# Tuning a minibinder against a DUF3168 protein

The target is a DUF3168 domain-containing protein from an Oscillospiraceae bacterium. Its site spans strands and loops, mixing hydrophobic side chains with charged ones.

Target sequence: MTVLELKALLLECCQNVYHKEAYKQDSEYIVWSESGTYPLFHADNVRAEEAQVIAVDLLTKEEFSEIPALIKQKFAENEIVYRGPDIIYHQEIDYTQYAYTLELI

Starting 73-residue minibinder: NKRREELREAFRRAIRRVLFPYRQNENEPGAKEKALEKAREVADEMREKQKLDDATYAAVLRNLELILKQAMQ

Computed backbone of the complex, before any changes:
């Protein structure tokens, strides 16, 4: 899966999707960014392939957001390797962050 | 070569099928052992579906195990 395909998938979960930084104050939004790469091994060692590591963050003011369930469903349906969510409440801005780390393979 | 491309895609999918459940359960007791068992299951399924010879099957299994060990560190 490419990062453009990932962006399209995230838009199925939330209409407010930003790359690297949000520039509007929505009640719910997703920010994604490239975090790095790591090499993949393969049988013939002919060419090194890489996994892309992507940080995906949902920021929401909703106490019972339905978006995390949609994210879980979409990631499983598309065989996206991921960790999370790690859930963090930010009192000063009154957002709850759901942090995911994806490995695009 | 179409066959080679098909095998590369099948292997990428095999990697995802091993790593996805490992990442979801990596903090559970016995997670590493279960992931290694999954790698064998996935390699066996790939052997049947792709009709791998013995040498290719052994390489697939070894590479799944190496990728999994890297993920475990």
């Amino acid at each position: 899966m490419t990062v453009l395909e990932l962006k399209a998938l995230l838009l199925e979960c939330c209409q407010n999707v930003y790359h690297k930084e949000a520039y509007k104050q929505d009640s719910e939004y997703i920010v994604w960014s490239e975090s790095g790469t790591y090499p993949l091994f393969h049988a013939d060692n002919v060419r090194a392939e890489e996994a892309q590591v992507i940080a995906v963050d949902l920021l929401t003011k909703e106490e019972f957001s339905e978006i995390p369930a949609l994210i879980k469903q979409k990631f499983a349906e598309n065989e996206i390797v991921y960790r999370g969510p790690d859930i963090i409440y930010h009192q000063e801005i009154d957002y709850t962050q759901y942090a995911y780390t994806l490995e695009l393979i | 070569n179409k066959r080679r491309e098909e095998l590369r895609e099948a292997f990428r999918r095999a990697i995802r099928r091993v790593l996805f459940p490992y990442r979801q359960n990596e903090n559970e007791p016995g997670a590493k052992e279960k992931a290694l068992e999954k790698a064998r299951e996935v390699a066996d399924e790939m052997r049947e579906k792709q009709k791998l010879d013995d040498a290719t099957y052994a390489a697939v299994l070894r590479n799944l195990e190496l990728i999994l060990k890297q993920a475990m560190q």

The binder docks mainly through helices 1 and 3. Each variant is built on, and compared with, the best so far, called the working design. All structures and outcomes here are computed predictions, not laboratory measurements.

## 1. F20K and Q70H

Binder Phe20, in helix 1, lies against target Ala76, Ile80, Val81 and Tyr82; Gln70, in helix 3, grazes target Tyr38, Pro39 and Phe41. The variant comes out behind in the prediction. His70 meets target Tyr38, but Lys20 reaches only target Glu79, so lost hydrophobic contact is a likely cause.

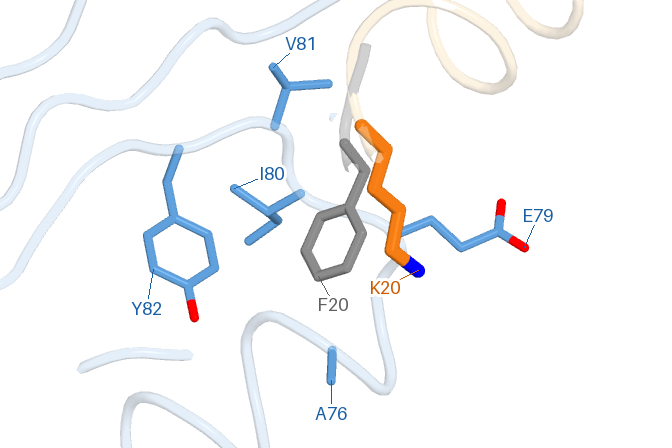
F20K, with the old side chain gray, the new one orange, and target Ala76 and Glu79 through Tyr82 blue. The close-ups each come from a single predicted structure, whose polar contacts are dashed; the text goes by what most predictions agree on, which may be fewer bonds.

## 2. R4I and Q24W

In helix 1, Arg4 brushes target Val46, while Gln24 rests on target Tyr82 and hydrogen-bonds to its backbone. The modelled interface deteriorates sharply, leaving no reliable placement. Tryptophan may be unable to reproduce that bond, though either mutation could be responsible.

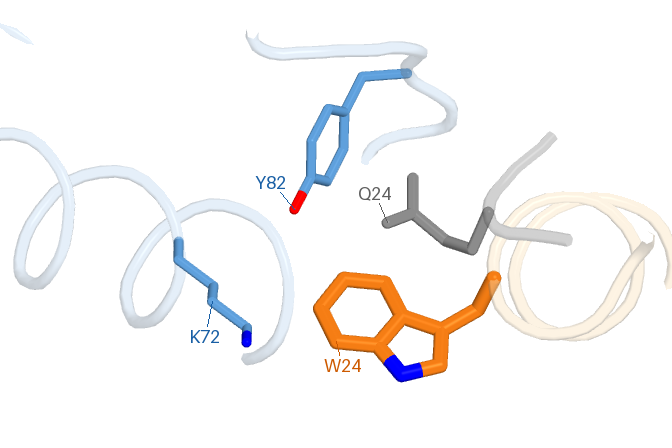
Q24W beside target Lys72 and Tyr82.

## 3. R4A and R23W

Binder Arg4 changes again, now with Arg23, which touches target Val81 and Arg83 and pairs with target Glu103. By the model, binding is far less likely. No dependable pose emerges to explain why, and since both this variant and the previous one remove Arg4, the tryptophans cannot be singled out.

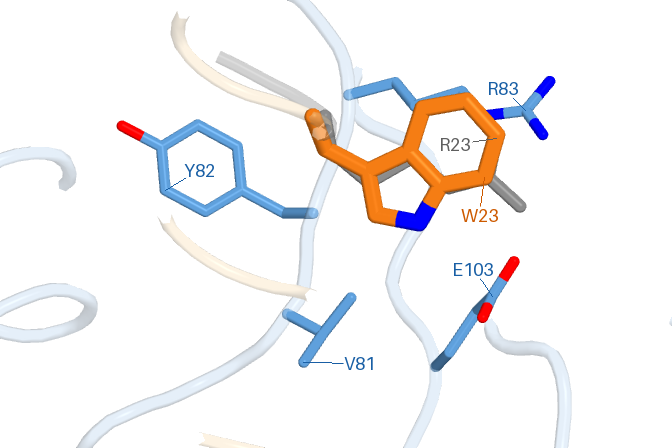
R23W among target Val81, Tyr82, Arg83 and Glu103.

## 4. R17K and I67V

Arg17 in helix 1 skims target Glu79, and Ile67 in helix 3 leans on target Phe41. The prediction hardly moves, and neither mutation is kept. Lys17 preserves the charge and light contact, while Val67 only grazes target Leu40 and Phe41, suggesting some tolerance for a smaller side chain.

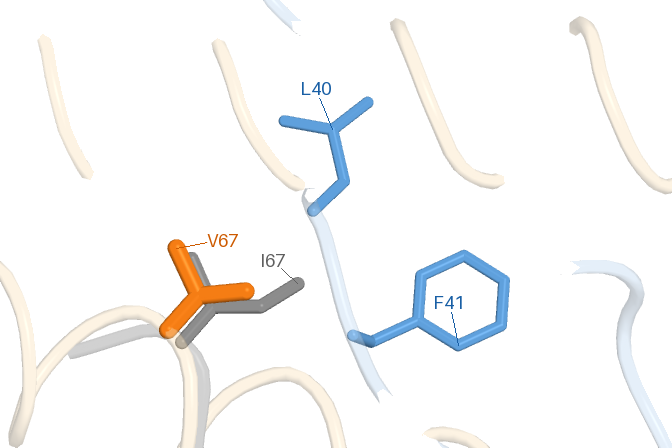
I67V near target Leu40 and Phe41.

## 5. F20Y and R23S

Binder Phe20 and Arg23 both contact target Val81, with the arginine also bridging to target Glu103. Together, the mutations are expected to reduce affinity. Tyr20 contacts target Ala76, Glu79 and Ile80, and Ser23 scarcely reaches target Val81 and Tyr82. Thinner coverage there and the missing salt bridge may both matter.

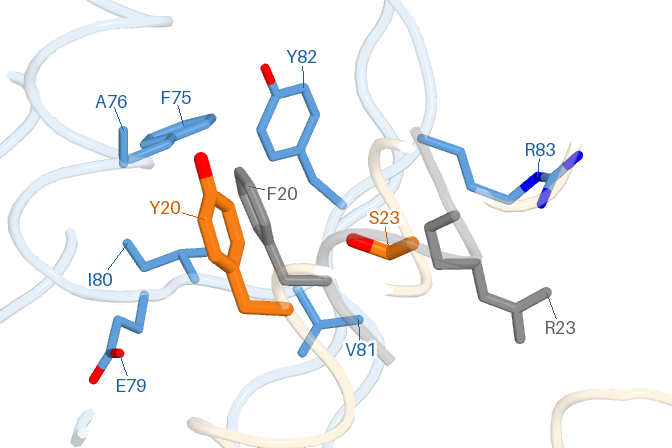
F20Y and R23S with target Ala76 and Glu79 through Arg83.

## 6. R23Y and R62E

Binder Arg23 pairs with target Glu103 but sits close to the target's positive Arg83; Arg62, in helix 3, has no lasting contact. This variant comes out ahead in the prediction and becomes the working design.

Tyr23 nestles against target Val81, Tyr82, Arg83 and Glu103, hydrogen-bonding to the last. Binder Ile15 gains target Leu40, and binder Ala71 gains a backbone hydrogen bond to target Arg83, although binder Arg12 loses its bridge to target Glu49. Tyrosine plausibly relieves charge repulsion while keeping a polar partner for the glutamate. Glu62 stays off the target, but could contribute indirectly.

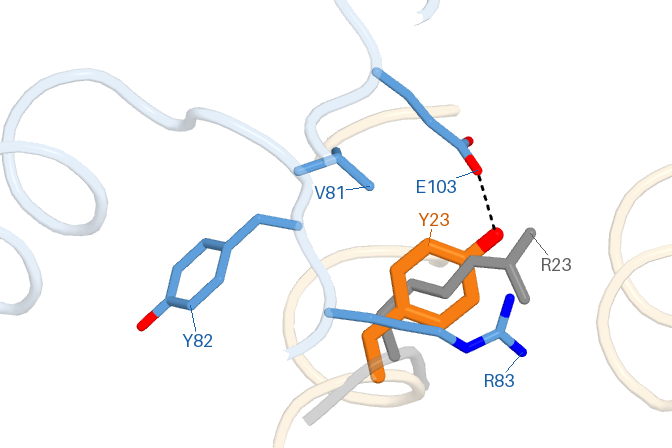
R23Y among target Val81, Tyr82, Arg83 and Glu103.

## 7. F11L and Q70R

In the working design, Phe11 of helix 1 rests on target Phe41 and Val46, and binder Gln70 has no steady partner. The modelled interface improves, and both mutations are carried forward.

Leu11 only brushes target Phe41, whereas Arg70 lies along target Tyr38 and forms a salt bridge with target Glu103. Binder Arg12 also regains target Glu49. Arginine's long stem and charged tip seem well suited to an aromatic ring beside an acid, though its effect is not isolated.

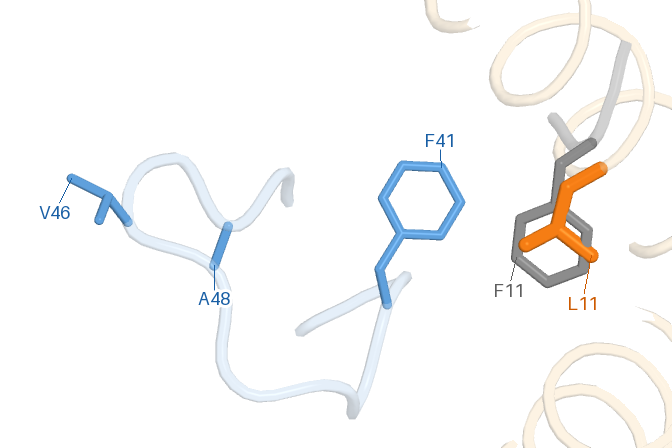
F11L near target Phe41, Val46 and Ala48.

## 8. N63W and L66N

On helix 3, Asn63 touches target Phe41 and hydrogen-bonds to the backbone of target His42; Leu66 has no regular contact. Predicted binding is about the same, so the working design stands. Trp63 keeps the ring contact without the hydrogen bond, and Asn66 remains unengaged. New packing by binder Arg8 and Arg12 may compensate.

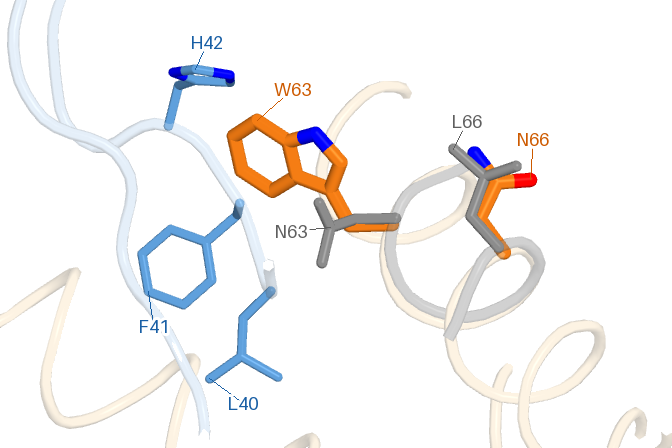
N63W and L66N with target Leu40, Phe41 and His42.

## 9. Y23L and E26P

Binder Tyr23 covers target Val81 through Arg83 and bonds to target Glu103, while Glu26, in the following loop, pairs with target Arg83. The variant falls far behind in the prediction. Leu23 retains only target Arg83, and Pro26 has no steady contact. Losing both polar links probably hurts, and proline may also reshape the loop.

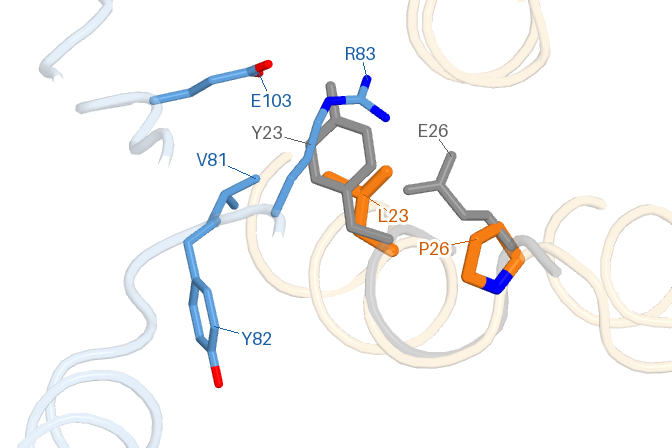
Y23L and E26P with target Val81, Tyr82, Arg83 and Glu103.

## 10. L11A and I15P

Binder Leu11 grazes target Phe41, and Ile15, midway along helix 1, sits against target Leu40 and Ile105. A large drop in affinity is predicted. Ala11 brushes target Val46, Pro15 keeps only target Ile105, and binder Arg8 and Arg12 lose their bridges to target Glu49. Proline, lacking a backbone hydrogen-bond donor, probably distorts the helix.

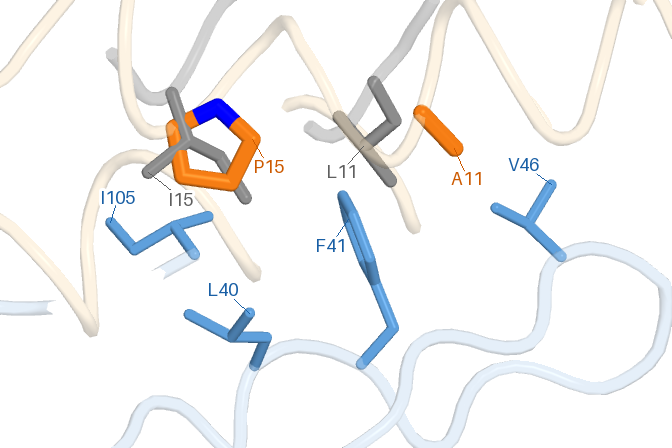
I15P and L11A with target Leu40, Phe41, Val46 and Ile105.

## 11. R16H and L19R

In helix 1, Arg16 pairs with target Glu79 and bonds to the backbone of target Ile105; both it and Leu19 touch target Val81. The modelled interface deteriorates. The binder shifts, with His16 hydrogen-bonding to target Glu79 and Arg19 reaching target Leu40 and Glu103. These contacts apparently cannot replace the packing on target Val81 and Ile105.

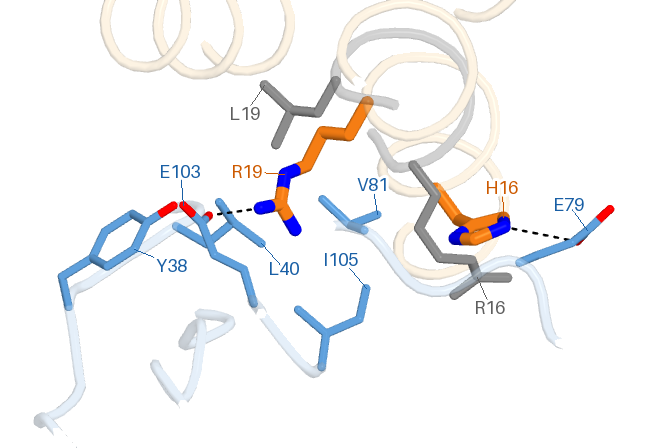
L19R and R16H with target Leu40, Glu79, Val81, Glu103 and Ile105.

## 12. R8D and R70M

Binder Arg8 and Arg70 form salt bridges with target Glu49 and Glu103, respectively. This variant is less likely to bind, by the model. Asp8 meets target Arg47 and Met70 meets target Phe41, but both bridges are gone, which probably explains the cost.

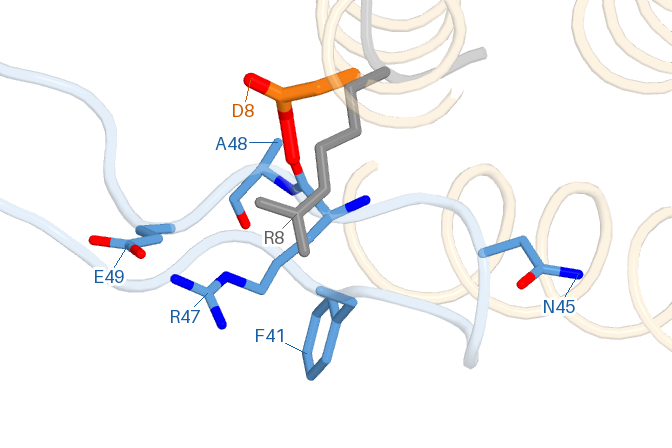
R8D near target Asn45, Arg47 and Glu49.

## 13. E6R and K69R

Neither Glu6 in helix 1 nor Lys69 in helix 3 consistently touches the target. The prediction is essentially level, and the mutations are not adopted. Both arginines also stay clear of the interface, presumably why they matter little.

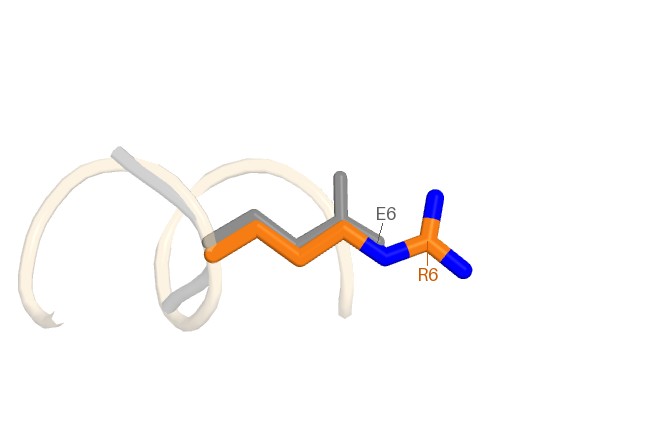
E6R, with no target residue near enough to draw.

## 14. L11A and L66R

Binder Leu11 lightly touches target Phe41, while binder Leu66 is unengaged. Expected affinity is about unchanged, and the working design stays. Ala11 settles against target Phe41, Arg66 finds no partner, and binder Arg12 trades its salt bridge for contact with target Ala48. Alanine's acceptability here points to proline as the problem in variant 10.

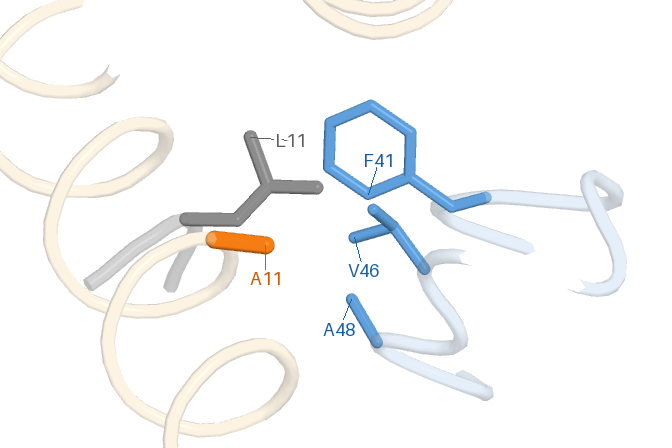
L11A near target Phe41, Val46 and Ala48.

## 15. R13K and L19Q

Binder Arg13 pairs with target Glu79, and binder Leu19 covers target Val81. The model finds binding much less likely and cannot place the binder with confidence. Since lysine preserves the charge, the likelier cause is polar glutamine facing a hydrophobic spot.

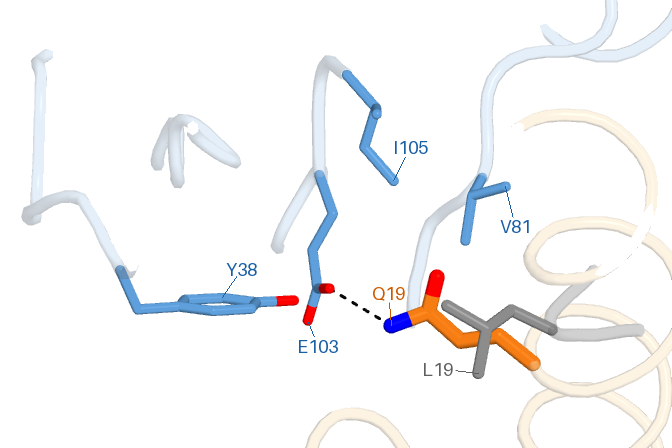
L19Q with target Tyr38, Val81, Glu103 and Ile105.

## 16. L19A and A71I

Binder Leu19 rests on target Val81, while Ala71, late in helix 3, bonds through its backbone to target Arg83. The pair is expected to reduce affinity greatly. With no trustworthy pose, explanations are tentative: alanine may leave a gap, or isoleucine may crowd its neighbours.

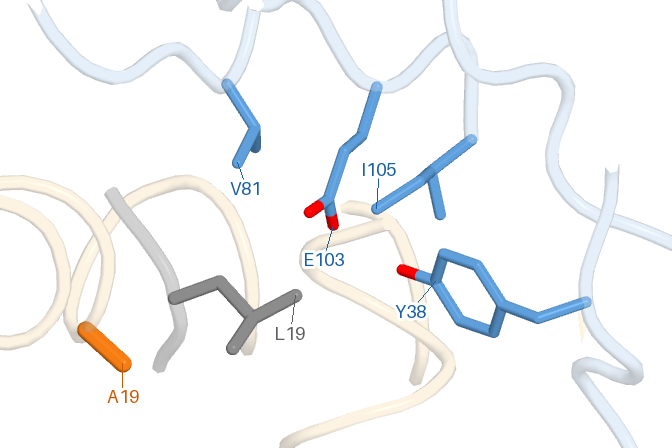
L19A, laid onto the working design's pose, with target Tyr38, Val81, Glu103 and Ile105.

## 17. I15L and A71S

Binder Ile15 spans target Leu40 and Ile105, and binder Ala71 bonds to target Arg83. In the prediction, this variant comes out behind. Ser71 keeps the backbone bond, but Leu15 loses target Leu40, and binder Arg70 loses its salt bridge. Side-chain shape may therefore matter at position 15.

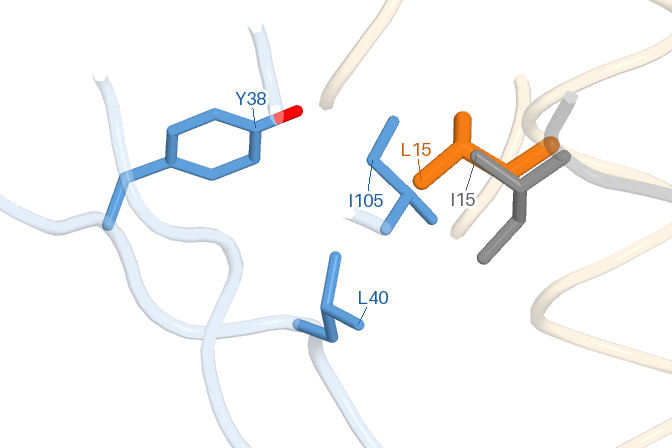
I15L near target Tyr38, Leu40 and Ile105.

## 18. I67M and R70M

Binder Ile67 contacts target Tyr38 and Leu40; binder Arg70 shares that tyrosine and pairs with target Glu103. With both replaced, the modelled interface deteriorates. Met67 keeps only target Leu40, and Met70 just skims target Tyr38. As in variant 12, losing the arginine's packing and charge is a plausible cause.

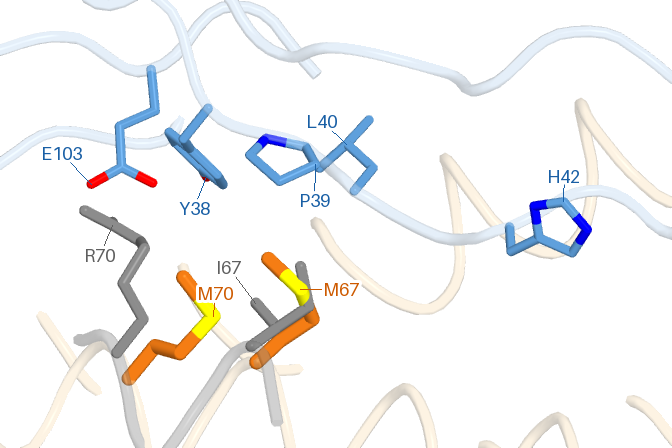
I67M and R70M with target Tyr38, Leu40 and Glu103.

## 19. R8F and R12M

Binder Arg8 and Arg12 both pair with target Glu49, and the latter also touches target Ile105. Predicted binding falls steeply, and no convincing pose remains. Neither replacement can form a salt bridge, which may leave this end of helix 1 unanchored.

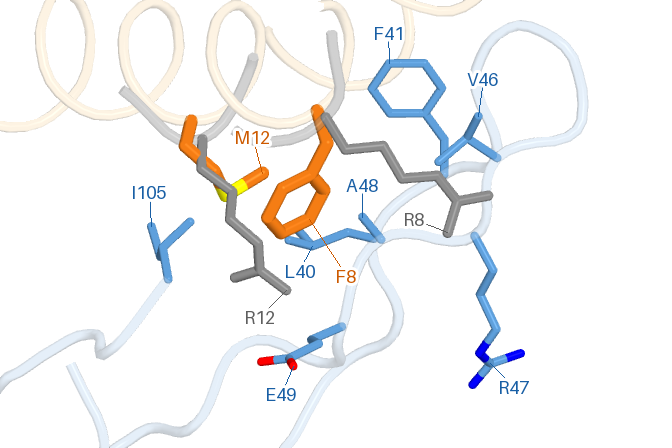
R12M and R8F with target Phe41, Arg47, Glu49 and Ile105.

## What this target wants from a binder

The best design is variant 7, carrying F11L, R23Y, R62E and Q70R. It comes out far ahead of the start in the prediction, with a confidently modelled interface.

Final sequence: NKRREELREALRRAIRRVLFPYYQNENEPGAKEKALEKAREVADEMREKQKLDDATYAAVLENLELILKRAMQ

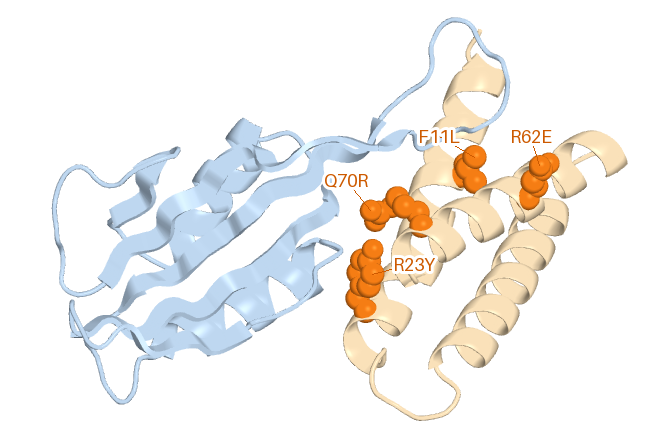
The final complex, with the target pale blue, the binder pale orange and the changed side chains as orange spheres.

The predictions favor a hydrophobic centre on helix 1: Ile15 against target Leu40 and Ile105, Leu19 on target Val81, and Phe20 on target Val81 and Tyr82. Beside it, binder Tyr23 offers a neutral ring to target Arg83 and a hydrogen bond to target Glu103. From helix 3, Ile67 covers target Tyr38 and Leu40.

Around that centre, they favor complementary charges: binder Arg8 and Arg12 for target Glu49, binder Arg13 and Arg16 for target Glu79, binder Arg70 for target Glu103, and binder Glu26 for target Arg83. Binder Gln24 adds a hydrogen bond to the target's backbone, while binder positions 6, 11, 17, 63, 66 and 69 tolerate some substitution.

Because mutations come in pairs, individual roles remain inferences. Still, the predictions argue against proline within helix 1, small or polar residues at position 19, lysine at position 20, and stripping away the arginines that meet the target's glutamates.